Nanobody design against a Pseudomonas DUF7668 protein

The target is a DUF7668 domain-containing protein from an unclassified Pseudomonas.

Target sequence: MDVDPPLQQQIRELVNALVTADYATLCAEGWLGRLRQDDVQLCLHEYGATLVAPPPAFIDSIERYAYQDGSGLHLDVPLWTAEEGLSDLTLSLQVLFEGDRPQLQMLDLHVL

Starting nanobody, numbered sequentially along the chain: EVQLVESGGGLVQAGGSLRLSCVASGITISDNIMAWYRQPPGNERDWVATIWDGWLFYADSVKGRFTVSRDNAKNTLYLQMNSLEPEDTATYYCWDFDNAIWGQGTLVTVSS

Predicted starting complex, target first:
């Protein structure tokens, strides 16, 4: 029986990797998507606050959309910082449901 | 054997209600991203609704009339369909995004 881990666990691991600056894992898992590591690092540096792990209930803060054709999900995940708690720094994720495997990837990192 | 089995389809008059069930065996769906799709006669399969850990997404055509839910104790996904219209006539399929598995479908016919 081949059962993949739940996608929400993958989202938690992706966010954790970003918070801990584990770009090796982000790249190895394909979670960085089309984003360049340098651009992500620059965005975080310019924001200037210290990312921290979100509380376990951060799921309630995620704004979520399904693409109209059912091909995937778009998620806007507000990040947490030591200085602010819930911050204006937002991570956009995509889950694509093509083929045999759902693929989670970052789309964008931006300030509201 | 891993499978999803839909039931609850049938013939109903416009304005009526039906509740579809999708029972999973061989896998646990409690944490999975699950969806309902439908295929109208002679047409392509259309997305209907998605549930992720209590988050609910709906196609515009069914918002306010359909409700997706999950009973983890019964390992079952539901679709409550109210205010049915003839355009809702289709074979309804359950889909598990985490495991990439379709159910076999249940036919819903809405008469005018």
């Amino acid at each position: 029986m081949d059962v993949d881990p739940p996608l929400q666990q993958q989202i938690r691991e992706l966010v954790n990797a970003l918070v801990t600056a584990d770009y090796a894992t982000l790249c190895a898992e394909g979670w960085l998507g089309r984003l360049r590591q340098d651009d992500v690092q620059l965005c975080l540096h310019e924001y200037g606050a210290t990312l921290v792990a979100p509380p376990p209930a951060f799921i309630d803060s995620i704004e979520r959309y399904a693409y109209q054709d059912g091909s995937g999900l778009h998620l806007d995940v507000p990040l947490w910082t030591a200085e602010e708690g819930l911050s204006d720094l937002t991570l956009s994720l995509q889950v694509l449901f093509e083929g045999d495997r759902p693929q989670l990837q970052m789309l964008d990192l931006h300030v509201l | 054997e891993v499978q999803l089995v839909e039931s609850g389809g049938g013939l109903v008059q416009a304005g009526g209600s039906l509740r579809l069930s999708c029972v999973a065996s061989g896998i646990t769906i409690s944490d999975n991203i699950m969806a309902w799709y439908r295929q109208p006669p002679g047409n392509e399969r259309d997305w209907v609704a998605t549930i992720w850990d209590g988050w609910l997404f709906y196609a515009d055509s069914v918002k306010g009339r359909f409700t997706v839910s999950r009973d983890n104790a019964k390992n079952t996904l539901y679709l409550q369909m109210n205010s049915l219209e003839p355009e809702d006539t289709a074979t309804y399929y359950c889909w598990d995004f985490d495991n990439a598995i379709w159910g076999q479908g249940t036919l819903v016919t809405v008469s005018s």

All structures and binding outcomes here are computer predictions, not measurements.

What happens when the binder changes from I to F at position 33, a CDR1 residue resting against target L7 and F97?

Predicted affinity is lower than for the parent sequence, meaning the best design so far, here the starting nanobody. The variant has no reliable modelled placement, so it is only an inference that the ring is too bulky.

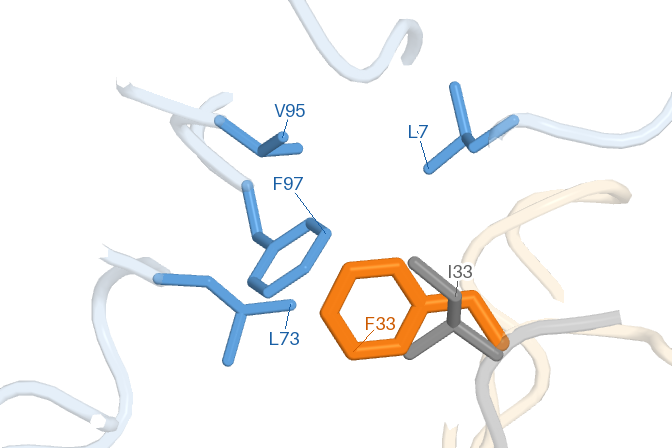
I to F at position 33 is overlaid on the parent's pose, with the old side chain gray, the new one orange and target L7, L73, V95 and F97 blue. Each close-up shows one of several predicted models, with close polar atoms joined by dashes; only those that persist from model to model count as bonds in the text.

In CDR2, binder W55 lies against target I59, I62 and R64, while A100 in CDR3 touches target D100. How does W to F at position 55 fare together with A to Y at position 100?

The pair gives a predicted loss. The binding geometry is uncertain, and neither change can be blamed separately.

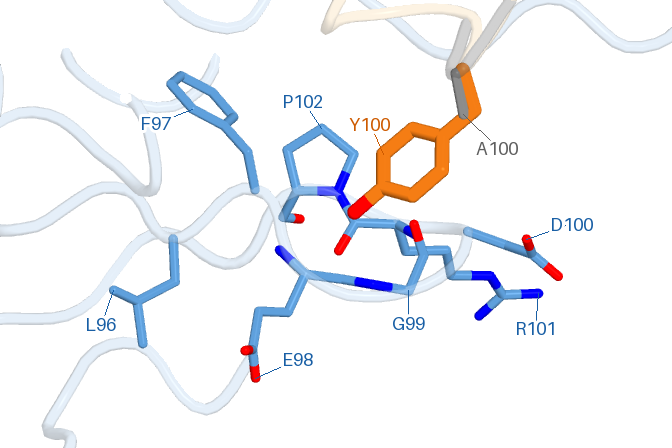
A to Y at position 100 is overlaid on the parent's pose near target G99, D100 and R101.

What about W to Y at position 55 alone, at the same contact with target I59, I62 and R64?

This design is a poorer predicted binder, with no dependable pose. Tyrosine is still aromatic, but its single ring may cover too little of this largely nonpolar patch.

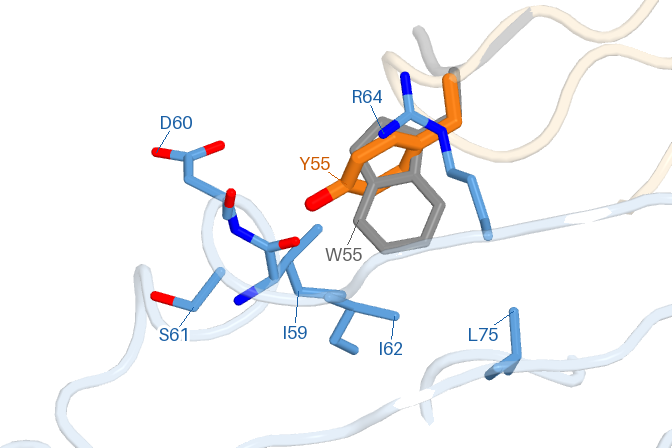
W to Y at position 55 is superimposed on the parent's pose beside target I59, I62 and R64.

How does W to L at position 55 compare, offering an aliphatic side chain to target I59, I62 and R64?

Predicted affinity falls, and the binder cannot be placed with confidence. Hydrophobicity alone seems insufficient without tryptophan's broad, flat surface.

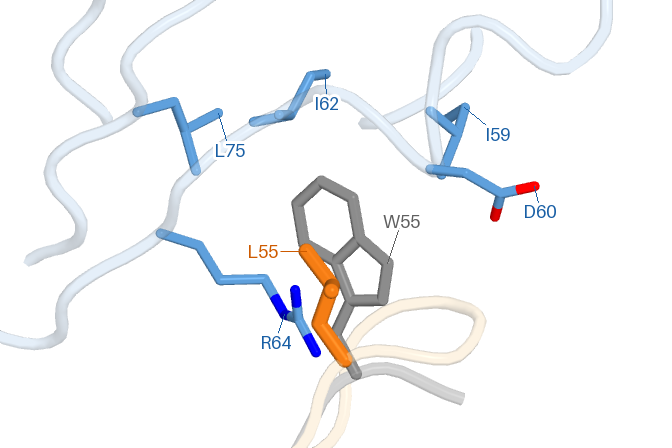
W to L at position 55 is laid onto the parent's pose near target I59, I62 and L75.

Binder D31 in CDR1 touches target P6. What follows from D to I at position 31 combined with W to E at position 55, beside target I59, I62 and R64?

The result is a predicted loss, with no trustworthy structure. Glutamate could in principle pair with target R64, but a charge may be costly next to the isoleucines. The change at position 31 could also contribute.

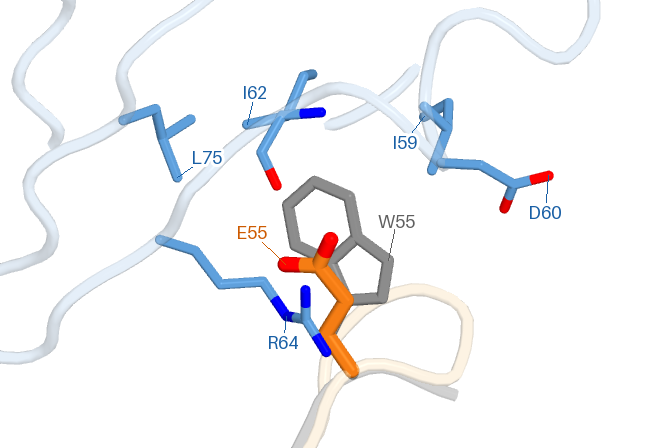
W to E at position 55 is overlaid on the parent's pose beside target I59, I62 and R64.

Binder F57 in CDR2 sits against target R64, A66 and L73. What does F to Y at position 57 do alongside D to E at position 31, next to target P6?

Although both changes are conservative, predicted affinity is lower. No clear pose emerges to show whether the added hydroxyl or the longer acid is responsible.

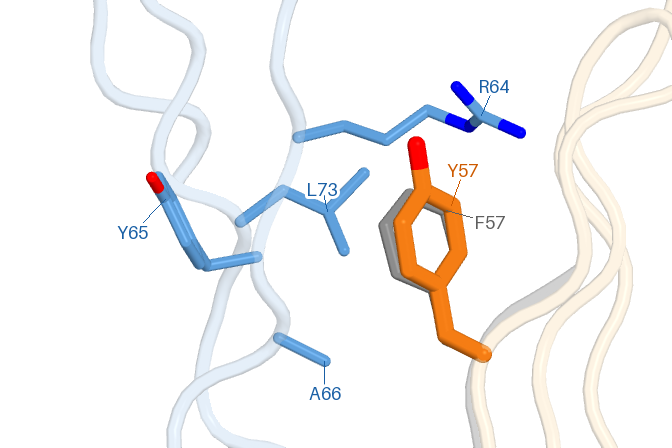
F to Y at position 57 is superimposed on the parent's pose near target R64, A66 and L73.

How does the design respond to I to E at position 33, where isoleucine meets target L7 and F97?

It becomes a poorer predicted binder whose placement is uncertain. A carboxylate probably suits these nonpolar neighbours badly. Since phenylalanine also loses here, both shape and hydrophobicity may matter.

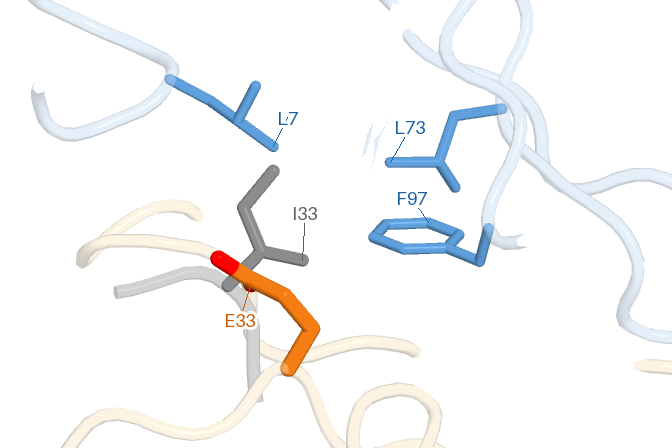
I to E at position 33 is shown with target L7, L73 and F97.

Histidine, like tryptophan, has a nitrogen-containing ring. What comes of W to H at position 55, against target I59, I62 and R64?

A predicted loss follows, without a reliable pose. A ring nitrogen apparently cannot make up for a smaller, more polar side chain.

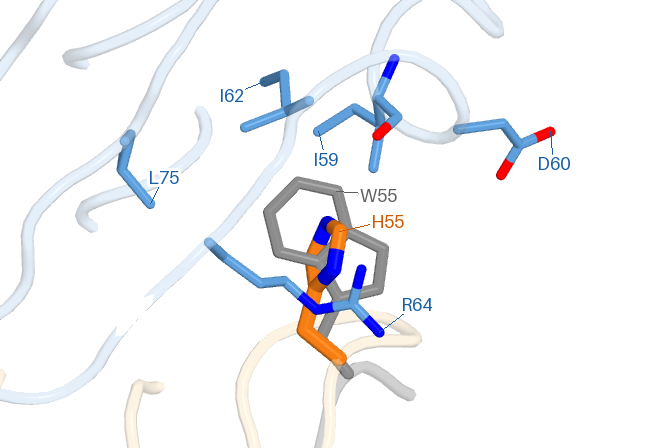
W to H at position 55 is laid onto the parent's pose beside target I59, I62 and R64.

What is the effect of F to E at position 57, where the ring contacts target R64, A66 and L73?

Predicted affinity drops, and the new contacts cannot be established. Any attraction to target R64 probably fails to repay the loss of nonpolar contact with A66 and L73.

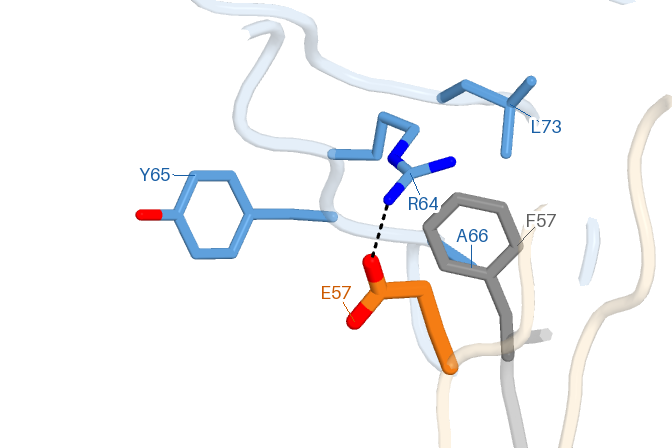
F to E at position 57 appears with target R64, Y65, A66 and L73.

Binder A100 rests against target D100. How does A to K at position 100 fare?

It brings a predicted gain, and this design becomes the parent sequence. The lysine keeps the contact and adds a hydrogen bond to the backbone of target D100, while binder framework residue W47 gains contact with target Q68 and D69. Lysine's reach and terminal amino group probably help. Despite the opposite charges, the modelled bond is to the backbone and is not a salt bridge.

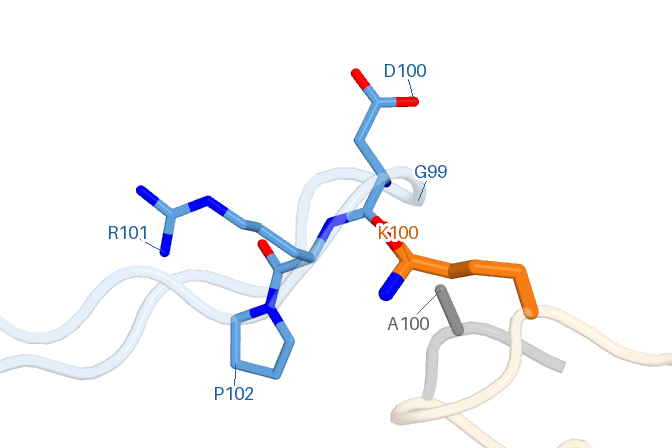
A to K at position 100 is shown with target G99, D100, R101 and P102.

With binder K100 carried forward, what does F to Y at position 57 do alone, where the ring now meets target R64, Y65, A66 and L73?

The predicted loss is large, and no convincing pose remains. Only a hydroxyl has been added, which suggests that this site lacks either room or a hydrogen-bond partner for it.

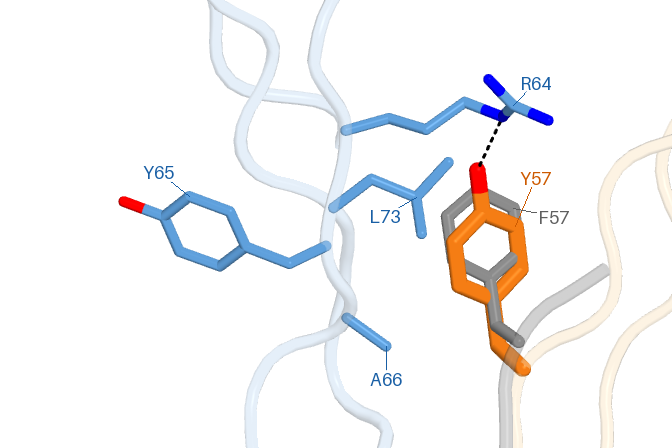
F to Y at position 57 appears beside target R64, Y65, A66 and L73.

Binder K100 touches target D100 and hydrogen-bonds to its backbone. What happens with K to M at position 100?

Predicted affinity is lower, and the geometry is unresolved. Methionine is long and flexible but has no amino group to donate a hydrogen bond, so lysine's advantage probably goes beyond length.

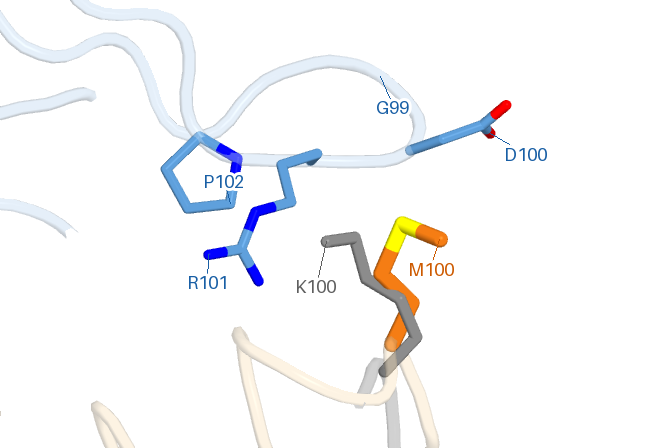
K to M at position 100 is shown with target G99, D100, R101 and P102.

In CDR3, binder F97 touches the target's own F97, while binder D98 has no consistent target contact. What results from F to Y at position 97 with D to N at position 98?

There is a large predicted gain, and both changes join K100 in the parent sequence. Binder Y97 hydrogen-bonds to the backbone of target F97, G99 and R101 and nestles against target F97, R101 and P102. Binder N98 makes no lasting contact. The hydroxyl plausibly anchors this target loop, although the design does not separate the two changes.

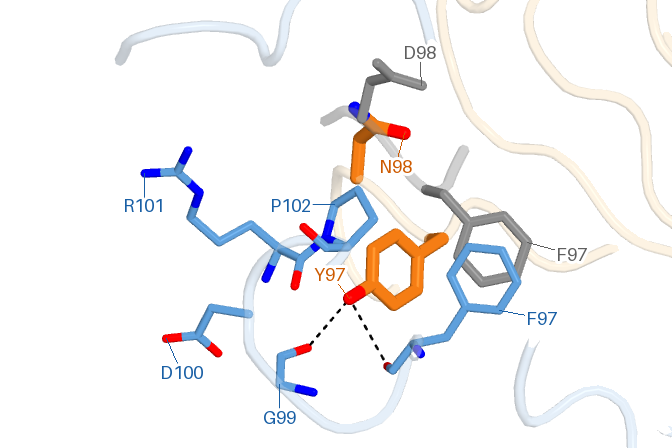
F to Y at position 97 and D to N at position 98 appear with target F97, G99, R101 and P102.

In this parent sequence, binder W55 lies among target L7, Q8, I11, I62, R64 and L75. How does W to Y at position 55 fare in this setting?

The design is a much poorer predicted binder and cannot be placed reliably. The new CDR3 contacts apparently do not remove the need for a large ring system here.

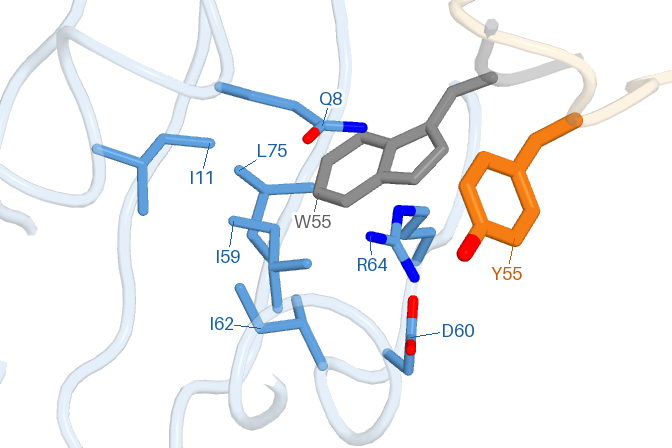
W to Y at position 55 is shown among target Q8, I11, I62, R64 and L75.

Binder I33 now touches target F97 and P102, and binder Y97 bonds to the backbone of target F97, G99 and R101. What follows from I to V at position 33 with Y to S at position 97?

Together they give a predicted loss. Binder V33 keeps the same partners, but S97 only grazes target F97. Binder K100 shifts its backbone bonding from target D100 to F97 and G99, and binder F57 picks up target Y65. Serine probably cannot carry its hydroxyl far enough, though a cost from valine is not excluded.

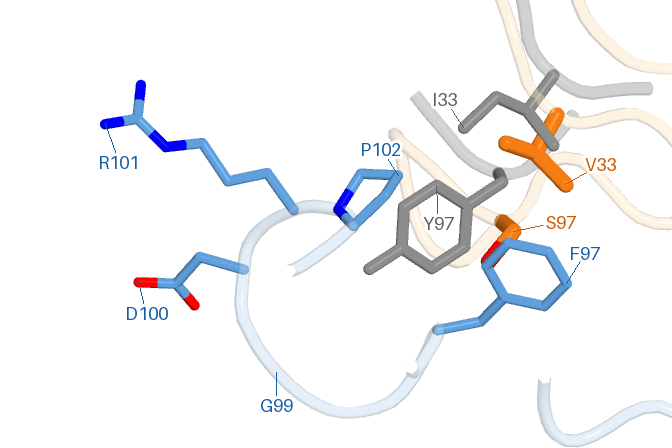
Y to S at position 97 and I to V at position 33 appear with target F97, G99, R101 and P102.

Binder W55 meets target L7, Q8, I11, I62, R64 and L75, and binder F57 covers target R64, A66 and L73. What comes of W to I at position 55 with F to G at position 57?

Predicted affinity is far lower, and the binder's placement is uncertain. Removing both aromatic side chains probably strips away much of the nonpolar contact made by CDR2, though the share of each change is unknown.

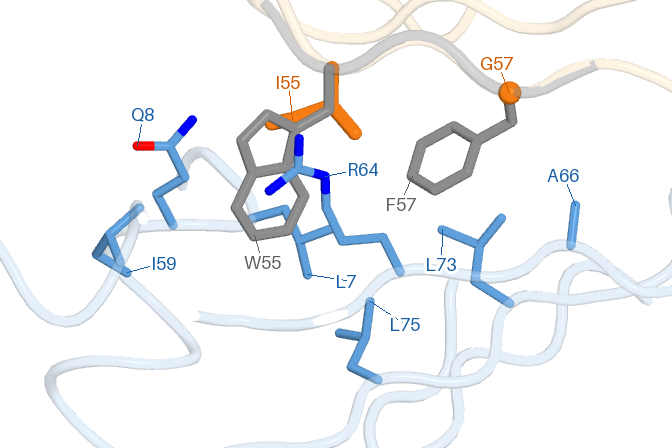
W to I at position 55 and F to G at position 57 are overlaid on the parent's pose near target L7, R64, A66, L73 and L75.

Binder D31 has no persistent target contact in the current parent sequence. What does D to N at position 31 do?

Predicted affinity is essentially unchanged, and the parent sequence keeps D31. The asparagine merely brushes target V3, suggesting that this charge at the edge of the interface matters little.

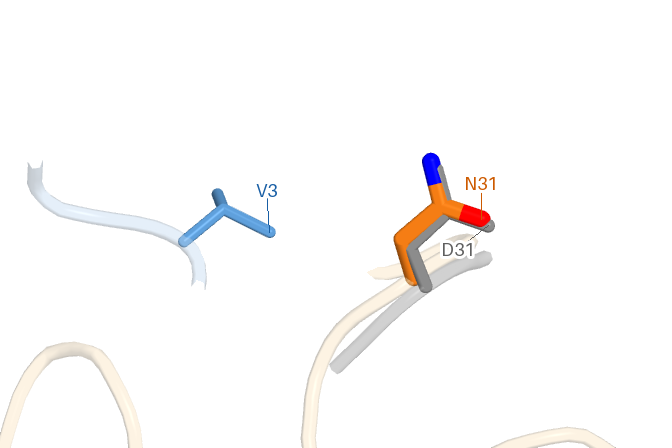
D to N at position 31 is shown with target V3.

Binder Y58 in CDR2 lightly contacts target Q68, and binder K100 bonds to the backbone of target D100. How does Y to R at position 58 fare with K to L at position 100?

A large predicted loss results. Binder R58 still only skims target Q68, and binder L100 has no consistent target contact. Binder Y97, though unchanged, loses its hydrogen bonds to the backbone of target F97, G99 and R101. Lysine may help hold the loop where tyrosine can reach it, a job that leucine's nonpolar side chain is ill suited to, but the arginine could also play a part.

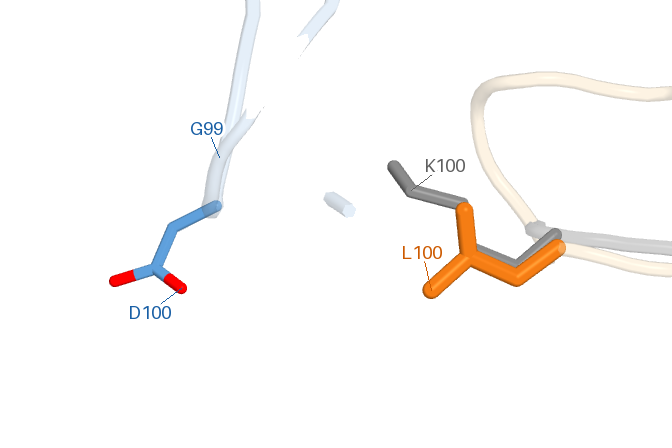
K to L at position 100 appears beside target G99 and D100.

Binder F57 rests on target R64, A66 and L73, while binder Y97 bonds to the backbone of target F97, G99 and R101 and also touches P102. What is the effect of F to L at position 57 with Y to Q at position 97?

This design is a far poorer predicted binder. Binder L57 makes only glancing contact with target A66, L73 and F97. Binder Q97 keeps the contact and backbone bond with target F97 but misses the rest of the loop. Elsewhere, binder D53 trades contact with target Q8 for L7, binder W55 picks up target L73, and binder K100 moves its backbone bond from target D100 to G99. Both replacements probably fill their sites less well than the rings do, although their costs cannot be separated.

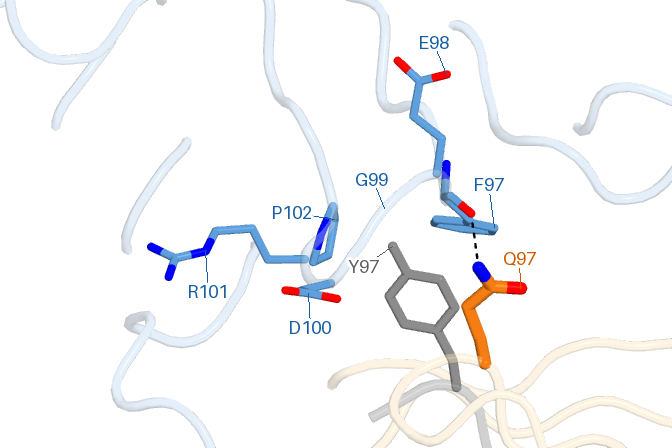
Y to Q at position 97 is shown with target F97, G99, R101 and P102.

The best design overall carries F to Y at position 97, D to N at position 98 and A to K at position 100. Its predicted affinity is far higher than that of the starting nanobody, and its interface is modelled with confidence.

Final sequence: EVQLVESGGGLVQAGGSLRLSCVASGITISDNIMAWYRQPPGNERDWVATIWDGWLFYADSVKGRFTVSRDNAKNTLYLQMNSLEPEDTATYYCWDYNNKIWGQGTLVTVSS

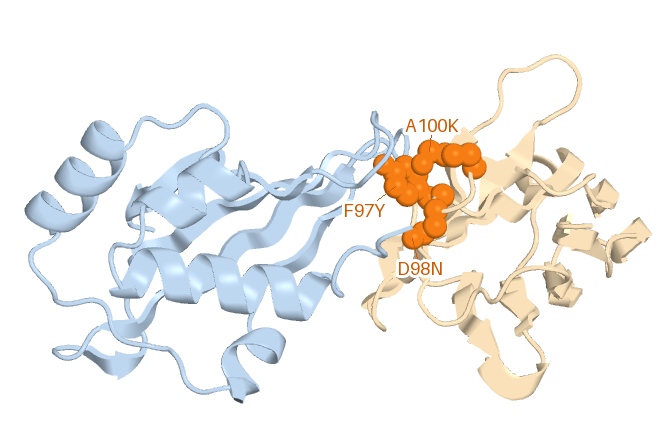
The whole final complex is shown with the target pale blue, the binder pale orange and the side chains that differ from the start as orange spheres.

Against this target, the predictions favor aromatic contact from CDR2 combined with backbone hydrogen bonds from CDR3. Binder position 55 does best with tryptophan, spanning the mostly nonpolar patch around target L7, I11, I62 and L75. Position 57 does best with phenylalanine against the strands bearing target R64, A66 and L73, and position 33 with isoleucine beside target F97 and P102. The target loop from F97 to P102 suits side chains that carry a hydrogen-bond donor well out from the binder: tyrosine at position 97 and lysine at position 100. Binder N98 comes along with the tyrosine, and its own contribution is unknown.

Other binder residues support the modelled interface but are never varied. W52 lies against target L7, L73, V95, F97 and P102, and D53 bonds to the backbone of target L7 and Q8. In the binder's framework, W47 meets target A66, Q68, D69 and G70, and D60 bonds to target Q68.

The predictions disfavor smaller side chains at binder position 55, even aromatic ones, along with a hydroxyl or an acid at position 57 and a bulky ring or an acid at position 33. They also weigh against nonpolar side chains at position 100 and, on the evidence of paired changes only, against serine or glutamine at position 97.